# Antibody Fv mutations against a Hydrogenophaga polyketide cyclase

The target was a polyketide cyclase from an unclassified Hydrogenophaga.

Target sequence: MLIEHRITISTPPGPIFQIYADVPHWRQWDPDTRAATLDGPLAAGSRGTLTPTQGNTVPMVVTFADPARGFTVESRIPLLLRMVFEHEMTPLGPSQTEVVHRVTLSGLLSSLIGPALKRQLDAGLPVTLARLKQMAETGSPD

Starting Fv, numbered sequentially along each chain: VH: EVQLQQSGPELVKPGASVKISCKASGYKSTFPLVNWVKQSHGKSLEWIGNIFTFFGLISYNQKFKGKATLTVDKSSTTAYMELRSLTSEDSAVYYCTRIGDNSPGMAYWGQGTTLTVSS VL: DIVMTQSHKFMSTSVGDRVSITCKASQDVKNHLAWYQQKPGQSPKLLIYSADERYTGVPDRFTGSGSGTDFTFTISSVQAEDLAVYYCQQSSGDTQTFGGGTKLEIK

All structures and binding changes were computed predictions, not laboratory measurements.

## Heavy F55→R / light D94→E

Heavy F55, in CDR-H2, lay against target P52 and M83, while light D94, in CDR-L3, only grazed target P115 and R119. The modeled complex suggested that the pair tightened binding relative to the starting design, and both mutations were kept.

Heavy R55 formed a salt bridge with target D32, hydrogen-bonded to Q120 and the Q54 backbone, and still rested on P52. Heavy F54 shifted from target N56 and I77 onto P52 and M83. Light E94, a methylene longer than aspartate, met target P115 and formed a salt bridge with R119. Better charge pairing probably helped, though neither mutation was made alone.

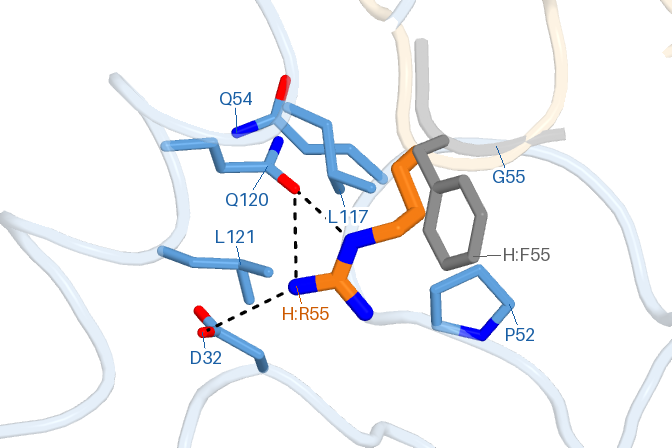
Heavy F55→R near target D32, P52 and Q120, with the old side chain gray, the new one orange and target residues blue. Here and below, any dashes link polar atoms that lie close in one sampled model; the text follows the consensus of the predictions, so the two can differ.

## Heavy N102→E / light H32→F

Heavy N102, in CDR-H3, skimmed target L79, L80 and L108, and light H32, in CDR-L1, brushed target S111. Predicted affinity after these mutations improved, making this the best design so far.

Light F32 settled against target L108, while heavy E102 stayed peripheral. Heavy L33 picked up target L112 as light S91 eased off it, and heavy P104 reached target L109. A nonpolar ring plausibly suited this leucine-rich surface, but its share of the gain was not isolated.

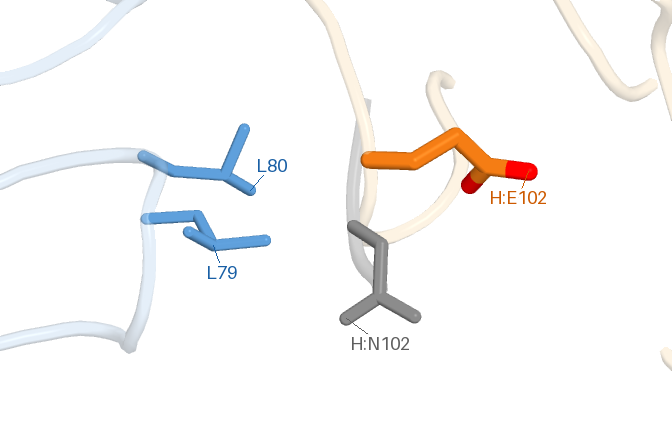
Heavy N102→E beside target L79 and L80.

## Light E94→Q

Light E94 rested on target P115 and paired with R119. When glutamine was introduced, the prediction was much looser binding, so glutamate stayed.

Light Q94 kept the contact with target P115 but lost the salt bridge. Heavy L33 and light F32 also left their target leucines, although light S91 gained contacts with target S111 and L112. Because glutamine is nearly the same size as glutamate, the missing charge was the likely cause.

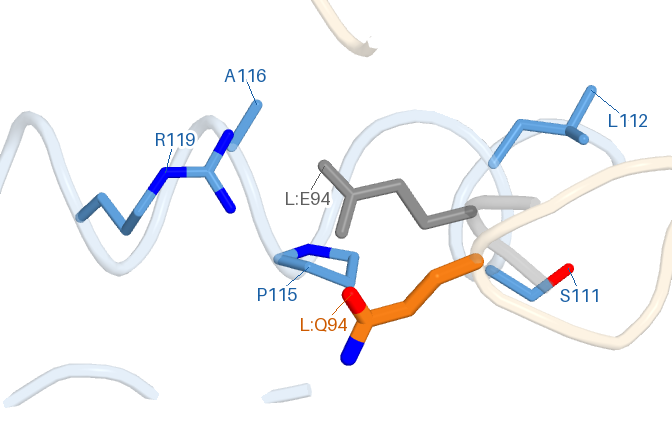
Light E94→Q beside target P115 and R119.

## Heavy P104→L / light E94→W

Heavy P104, in CDR-H3, sat against target L108 and L109, and light E94 held the salt bridge to target R119. The computed result for binding was a large loss relative to the best design so far, and the variant was dropped.

No reliable binding arrangement emerged. Losing the glutamate's charge could have been enough, given light E94→Q, so the effect of heavy L104 remained unknown.

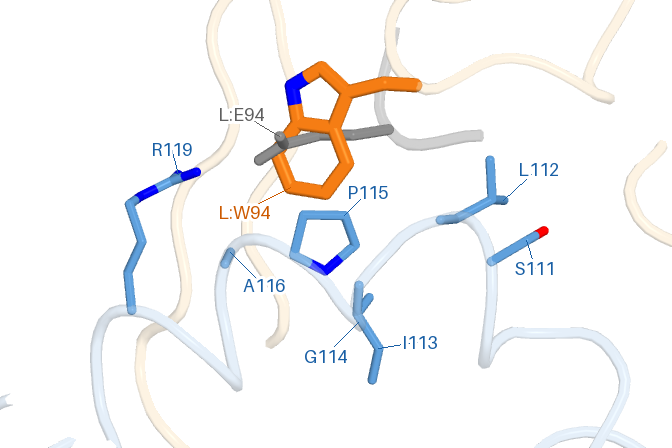
Light E94→W near target L112, P115 and R119.

## Heavy T53→S

Heavy T53, in CDR-H2, shared a backbone-to-backbone hydrogen bond with target N56. The binder bearing serine was predicted to stick about as well as the best design so far, and threonine was retained.

The bond persisted. A main-chain interaction presumably had little need for threonine's methyl group.

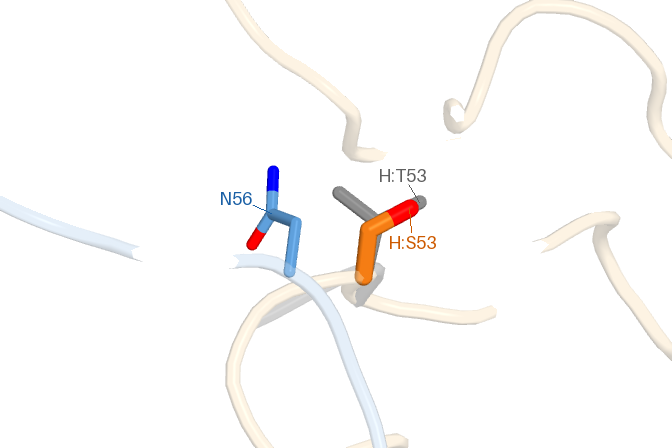
Heavy T53→S beside target N56.

## Heavy R55→D / heavy D101→L

Heavy R55 engaged target D32, P52, Q54 and Q120, whereas heavy D101, in CDR-H3, lay at the fringe of target P78, L79 and L80. Once both mutations were introduced, the Fv became a far weaker binder in the prediction, and neither was kept.

The Fv could not be placed with confidence. Aspartate at heavy 55 would have faced target D32 with a like charge, a plausible cause, though heavy L101 may have contributed.

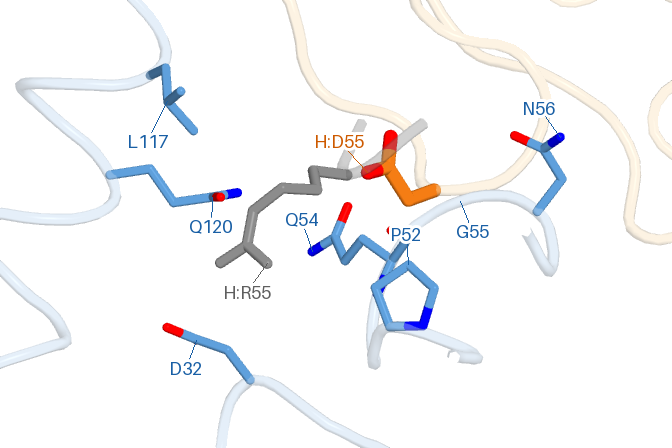
Heavy R55→D laid onto the earlier design's pose, near target D32, P52 and Q120.

## Heavy P104→Y / light E94→M

Heavy P104 contacted target L108 and L109, and light E94 contacted target P115 and R119. Modeling suggested that this pair greatly loosened binding versus the best design so far, and it was discarded.

The binding geometry was too uncertain to assign contacts. Methionine cannot form a salt bridge, and tyrosine may have crowded the target leucines, but these effects could not be separated.

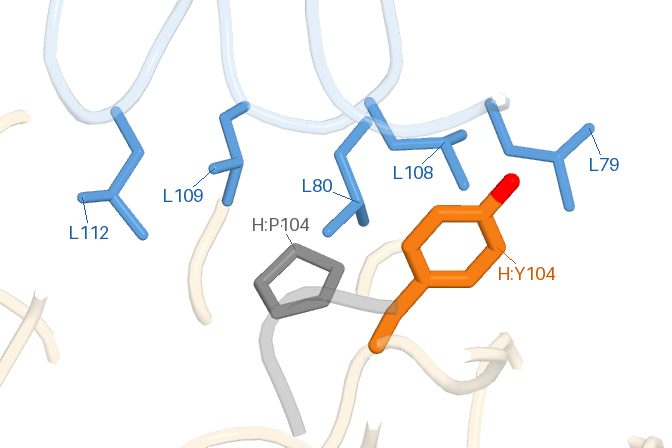
Heavy P104→Y laid onto the earlier design's pose, near target L108, L109 and L112.

## Heavy L33→Y

Heavy L33, in CDR-H1, leaned on target L112. Predicted affinity after the mutation was sharply reduced, so leucine stayed.

Tyrosine touched both target L112 and I113, but heavy P104 came off target L109 and light F32 came off target L108. The larger ring probably gained its own contact by disturbing the fit of its neighbors.

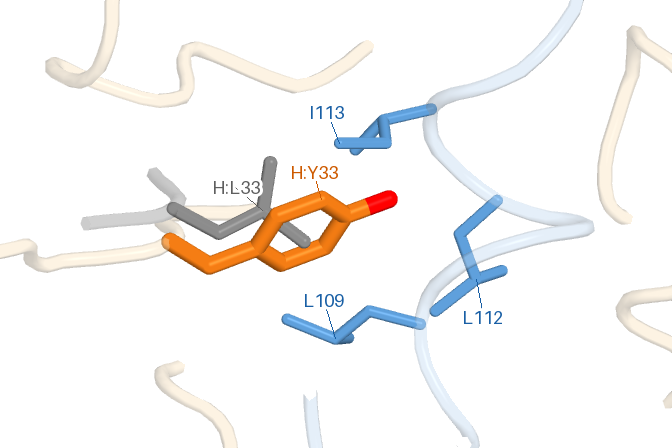
Heavy L33→Y among target L109, L112 and I113.

## Heavy G100→N / light S92→D

Heavy G100, in CDR-H3, hardly reached target L80, and the backbone of light S92, in CDR-L3, hydrogen-bonded to target S111. With both mutations introduced, predicted binding held about steady, and they were not carried forward.

Heavy N100 remained marginal, light D92 lost the hydrogen bond, and heavy P104 lost its contact with target L109. Those interactions appeared to be dispensable here.

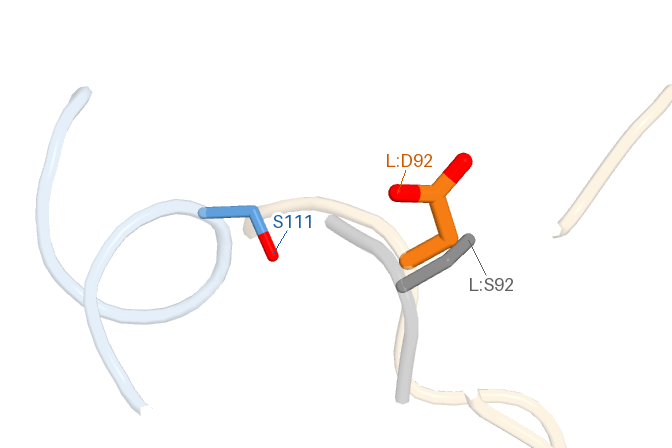
Light S92→D beside target S111.

## Heavy P104→A

The ring of heavy P104 rested on target L108 and L109. For the alanine variant, the computed binding result was rough parity with the best design so far, and proline was retained.

Alanine only brushed target L109 and L112, and light F32 lost its contact with target L108. Proline's rigidity and packing thus seemed inessential. These lost contacts resembled those after heavy L33→Y, so contacts alone did not fully explain that earlier drop.

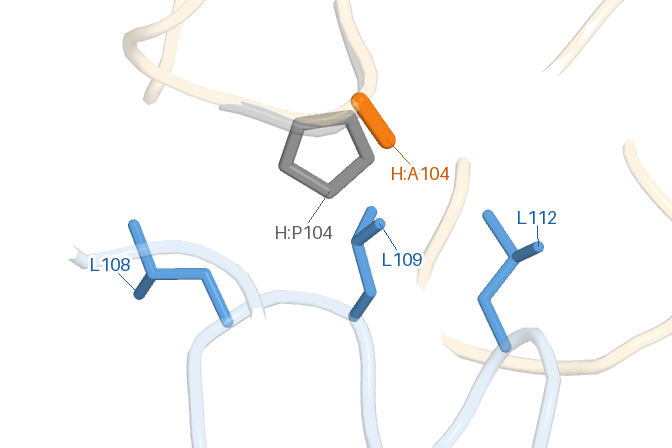
Heavy P104→A near target L108, L109 and L112.

## Heavy R55→Q / heavy I58→V

Heavy R55 paired with target D32 and hydrogen-bonded to Q54 and Q120, while heavy I58, also in CDR-H2, grazed target A116 and R119. The binder bearing both mutations was predicted to stick less well than the best design so far and was set aside.

Heavy Q55 lost the salt bridge and hydrogen bonds, whereas heavy V58 sat much as isoleucine had. Removing the arginine was therefore the likelier cause.

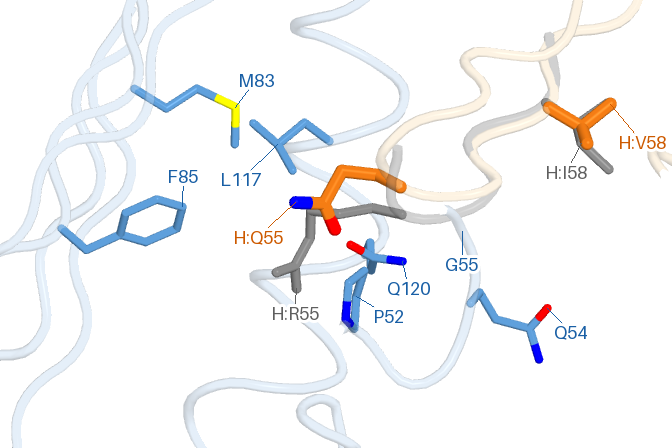
Heavy R55→Q / heavy I58→V with target P52, Q54, M83 and Q120.

## Heavy I58→T

Heavy I58 made only glancing contact with target A116 and R119. Once threonine was introduced, the Fv became a tighter binder in the prediction, and this was now the best design so far.

Heavy T58 made a backbone hydrogen bond to target R119, which valine had not done in the preceding variant. Threonine and valine are similar in shape, so polarity may have helped the loop and the arginine approach each other.

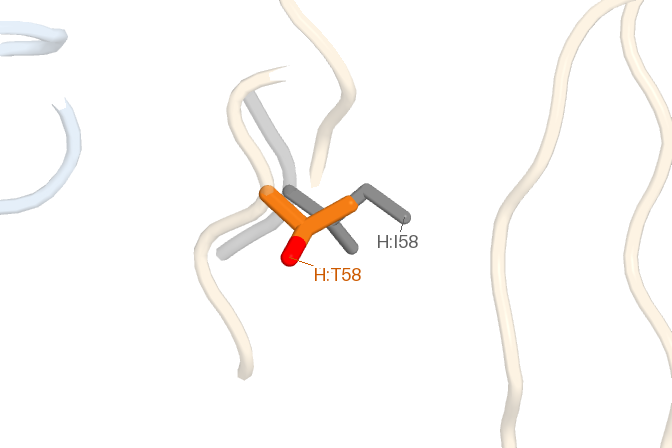
Heavy I58→T, with no target residue close enough to be drawn.

## Heavy G56→N

Heavy G56, in CDR-H2, lightly touched target Q54. The modeled complex suggested that asparagine left binding essentially unchanged, and glycine was kept.

The new side chain lay against target Q54. Contact with this polar loop residue, without a new hydrogen bond, apparently added little.

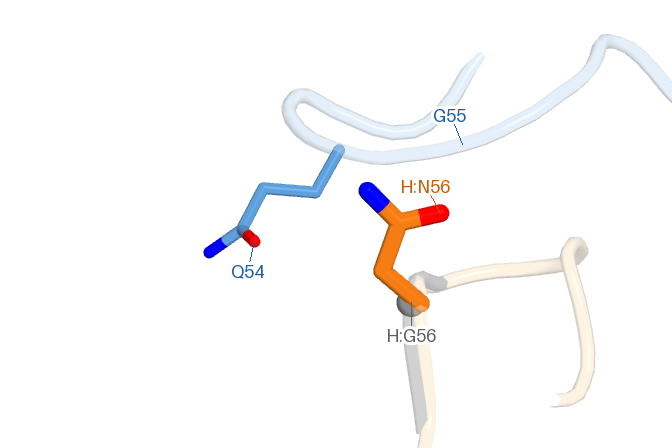
Heavy G56→N beside target Q54 and G55.

## Light D52→S

Light D52, in CDR-L2, had no consistent contact with the target. Predicted affinity after the mutation was about the same, and it was not adopted.

Serine did not engage the target either, which probably explained why removing this charge mattered so little.

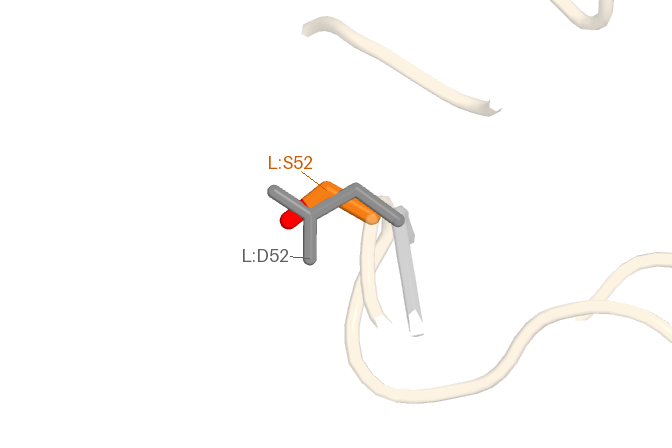
Light D52→S, with no target residue near enough to be shown.

## Light S91→D / light S92→G

In the best design so far, light S91 and S92 of CDR-L3 only skimmed target L112 and S111, respectively. When both were mutated, the prediction was much looser binding, and the serines stayed.

No dependable model of the complex resulted. A carboxylate beside a target leucine may have been costly to bury, and glycine may have slackened the loop carrying light E94.

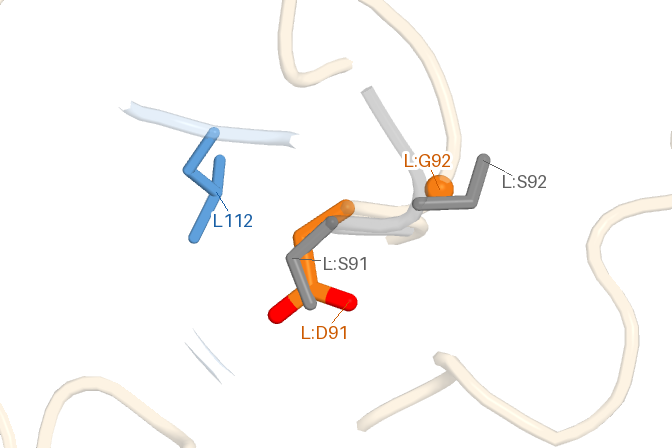
Light S91→D / light S92→G laid onto the earlier design's pose, beside target L112.

## Heavy D101→E / light S91→R

Heavy D101 lay at the edge of target P78, L79 and L80, and light S91 just reached target L112. The computed result for binding was a large loss relative to the best design so far, and neither mutation was kept.

Light R91 pressed against target L112 and hydrogen-bonded to the L108 backbone, and light S92 regained its bond to target S111. Heavy E101 stayed peripheral, while heavy P104 lost target L109. These contacts did not explain so large a drop. One possibility was that charge of either sign at light 91 suited the nonpolar surface poorly.

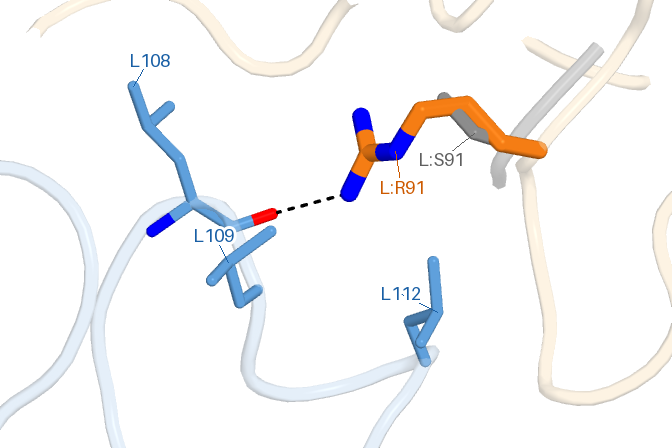
Light S91→R near target L108, L109 and L112.

## The final design and what the predictions favored

The best design overall carried heavy F55→R / heavy I58→T / heavy N102→E / light H32→F / light D94→E. It was predicted to bind far better than the starting Fv, with a confidently modeled interface.

Final sequence: VH: EVQLQQSGPELVKPGASVKISCKASGYKSTFPLVNWVKQSHGKSLEWIGNIFTFRGLTSYNQKFKGKATLTVDKSSTTAYMELRSLTSEDSAVYYCTRIGDESPGMAYWGQGTTLTVSS VL: DIVMTQSHKFMSTSVGDRVSITCKASQDVKNFLAWYQQKPGQSPKLLIYSADERYTGVPDRFTGSGSGTDFTFTISSVQAEDLAVYYCQQSSGETQTFGGGTKLEIK

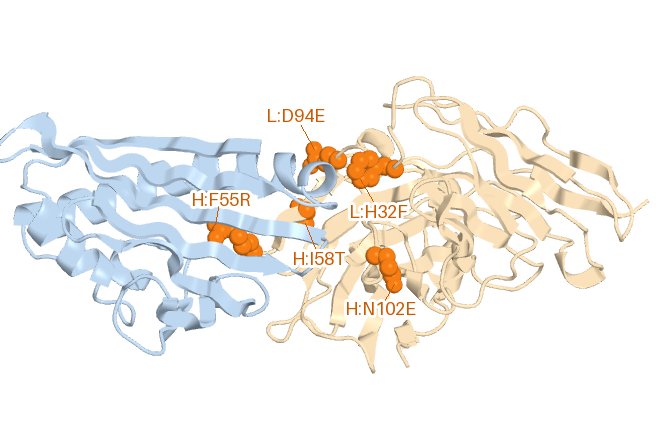
The final complex, with the target pale blue, the binder pale orange and side chains that differ from the start as orange spheres.

The predictions favored a nonpolar contact surface combined with matched charges. Heavy F52 lay on target I77, L81 and I113, heavy F54 on target P52, V58 and M83, heavy L57 on target A116, L117 and Q120, and heavy I99 on target L109, though none of these was varied. The clearest preferences were a long positive side chain at heavy 55, facing target D32, and glutamate at light 94, facing target R119. Small, polar threonine was favored at heavy 58.

Around target L108, L109 and L112, the predictions favored leucine at heavy 33, proline or alanine at heavy 104, and small, neutral serine at light 91. Light F32 and heavy E102 were supported only as a pair. The predictions argued against neutralizing light 94 or enlarging heavy 33 to tyrosine. Paired mutations also warned, less directly, against removing or reversing the charge at heavy 55 and against placing a charge at light 91.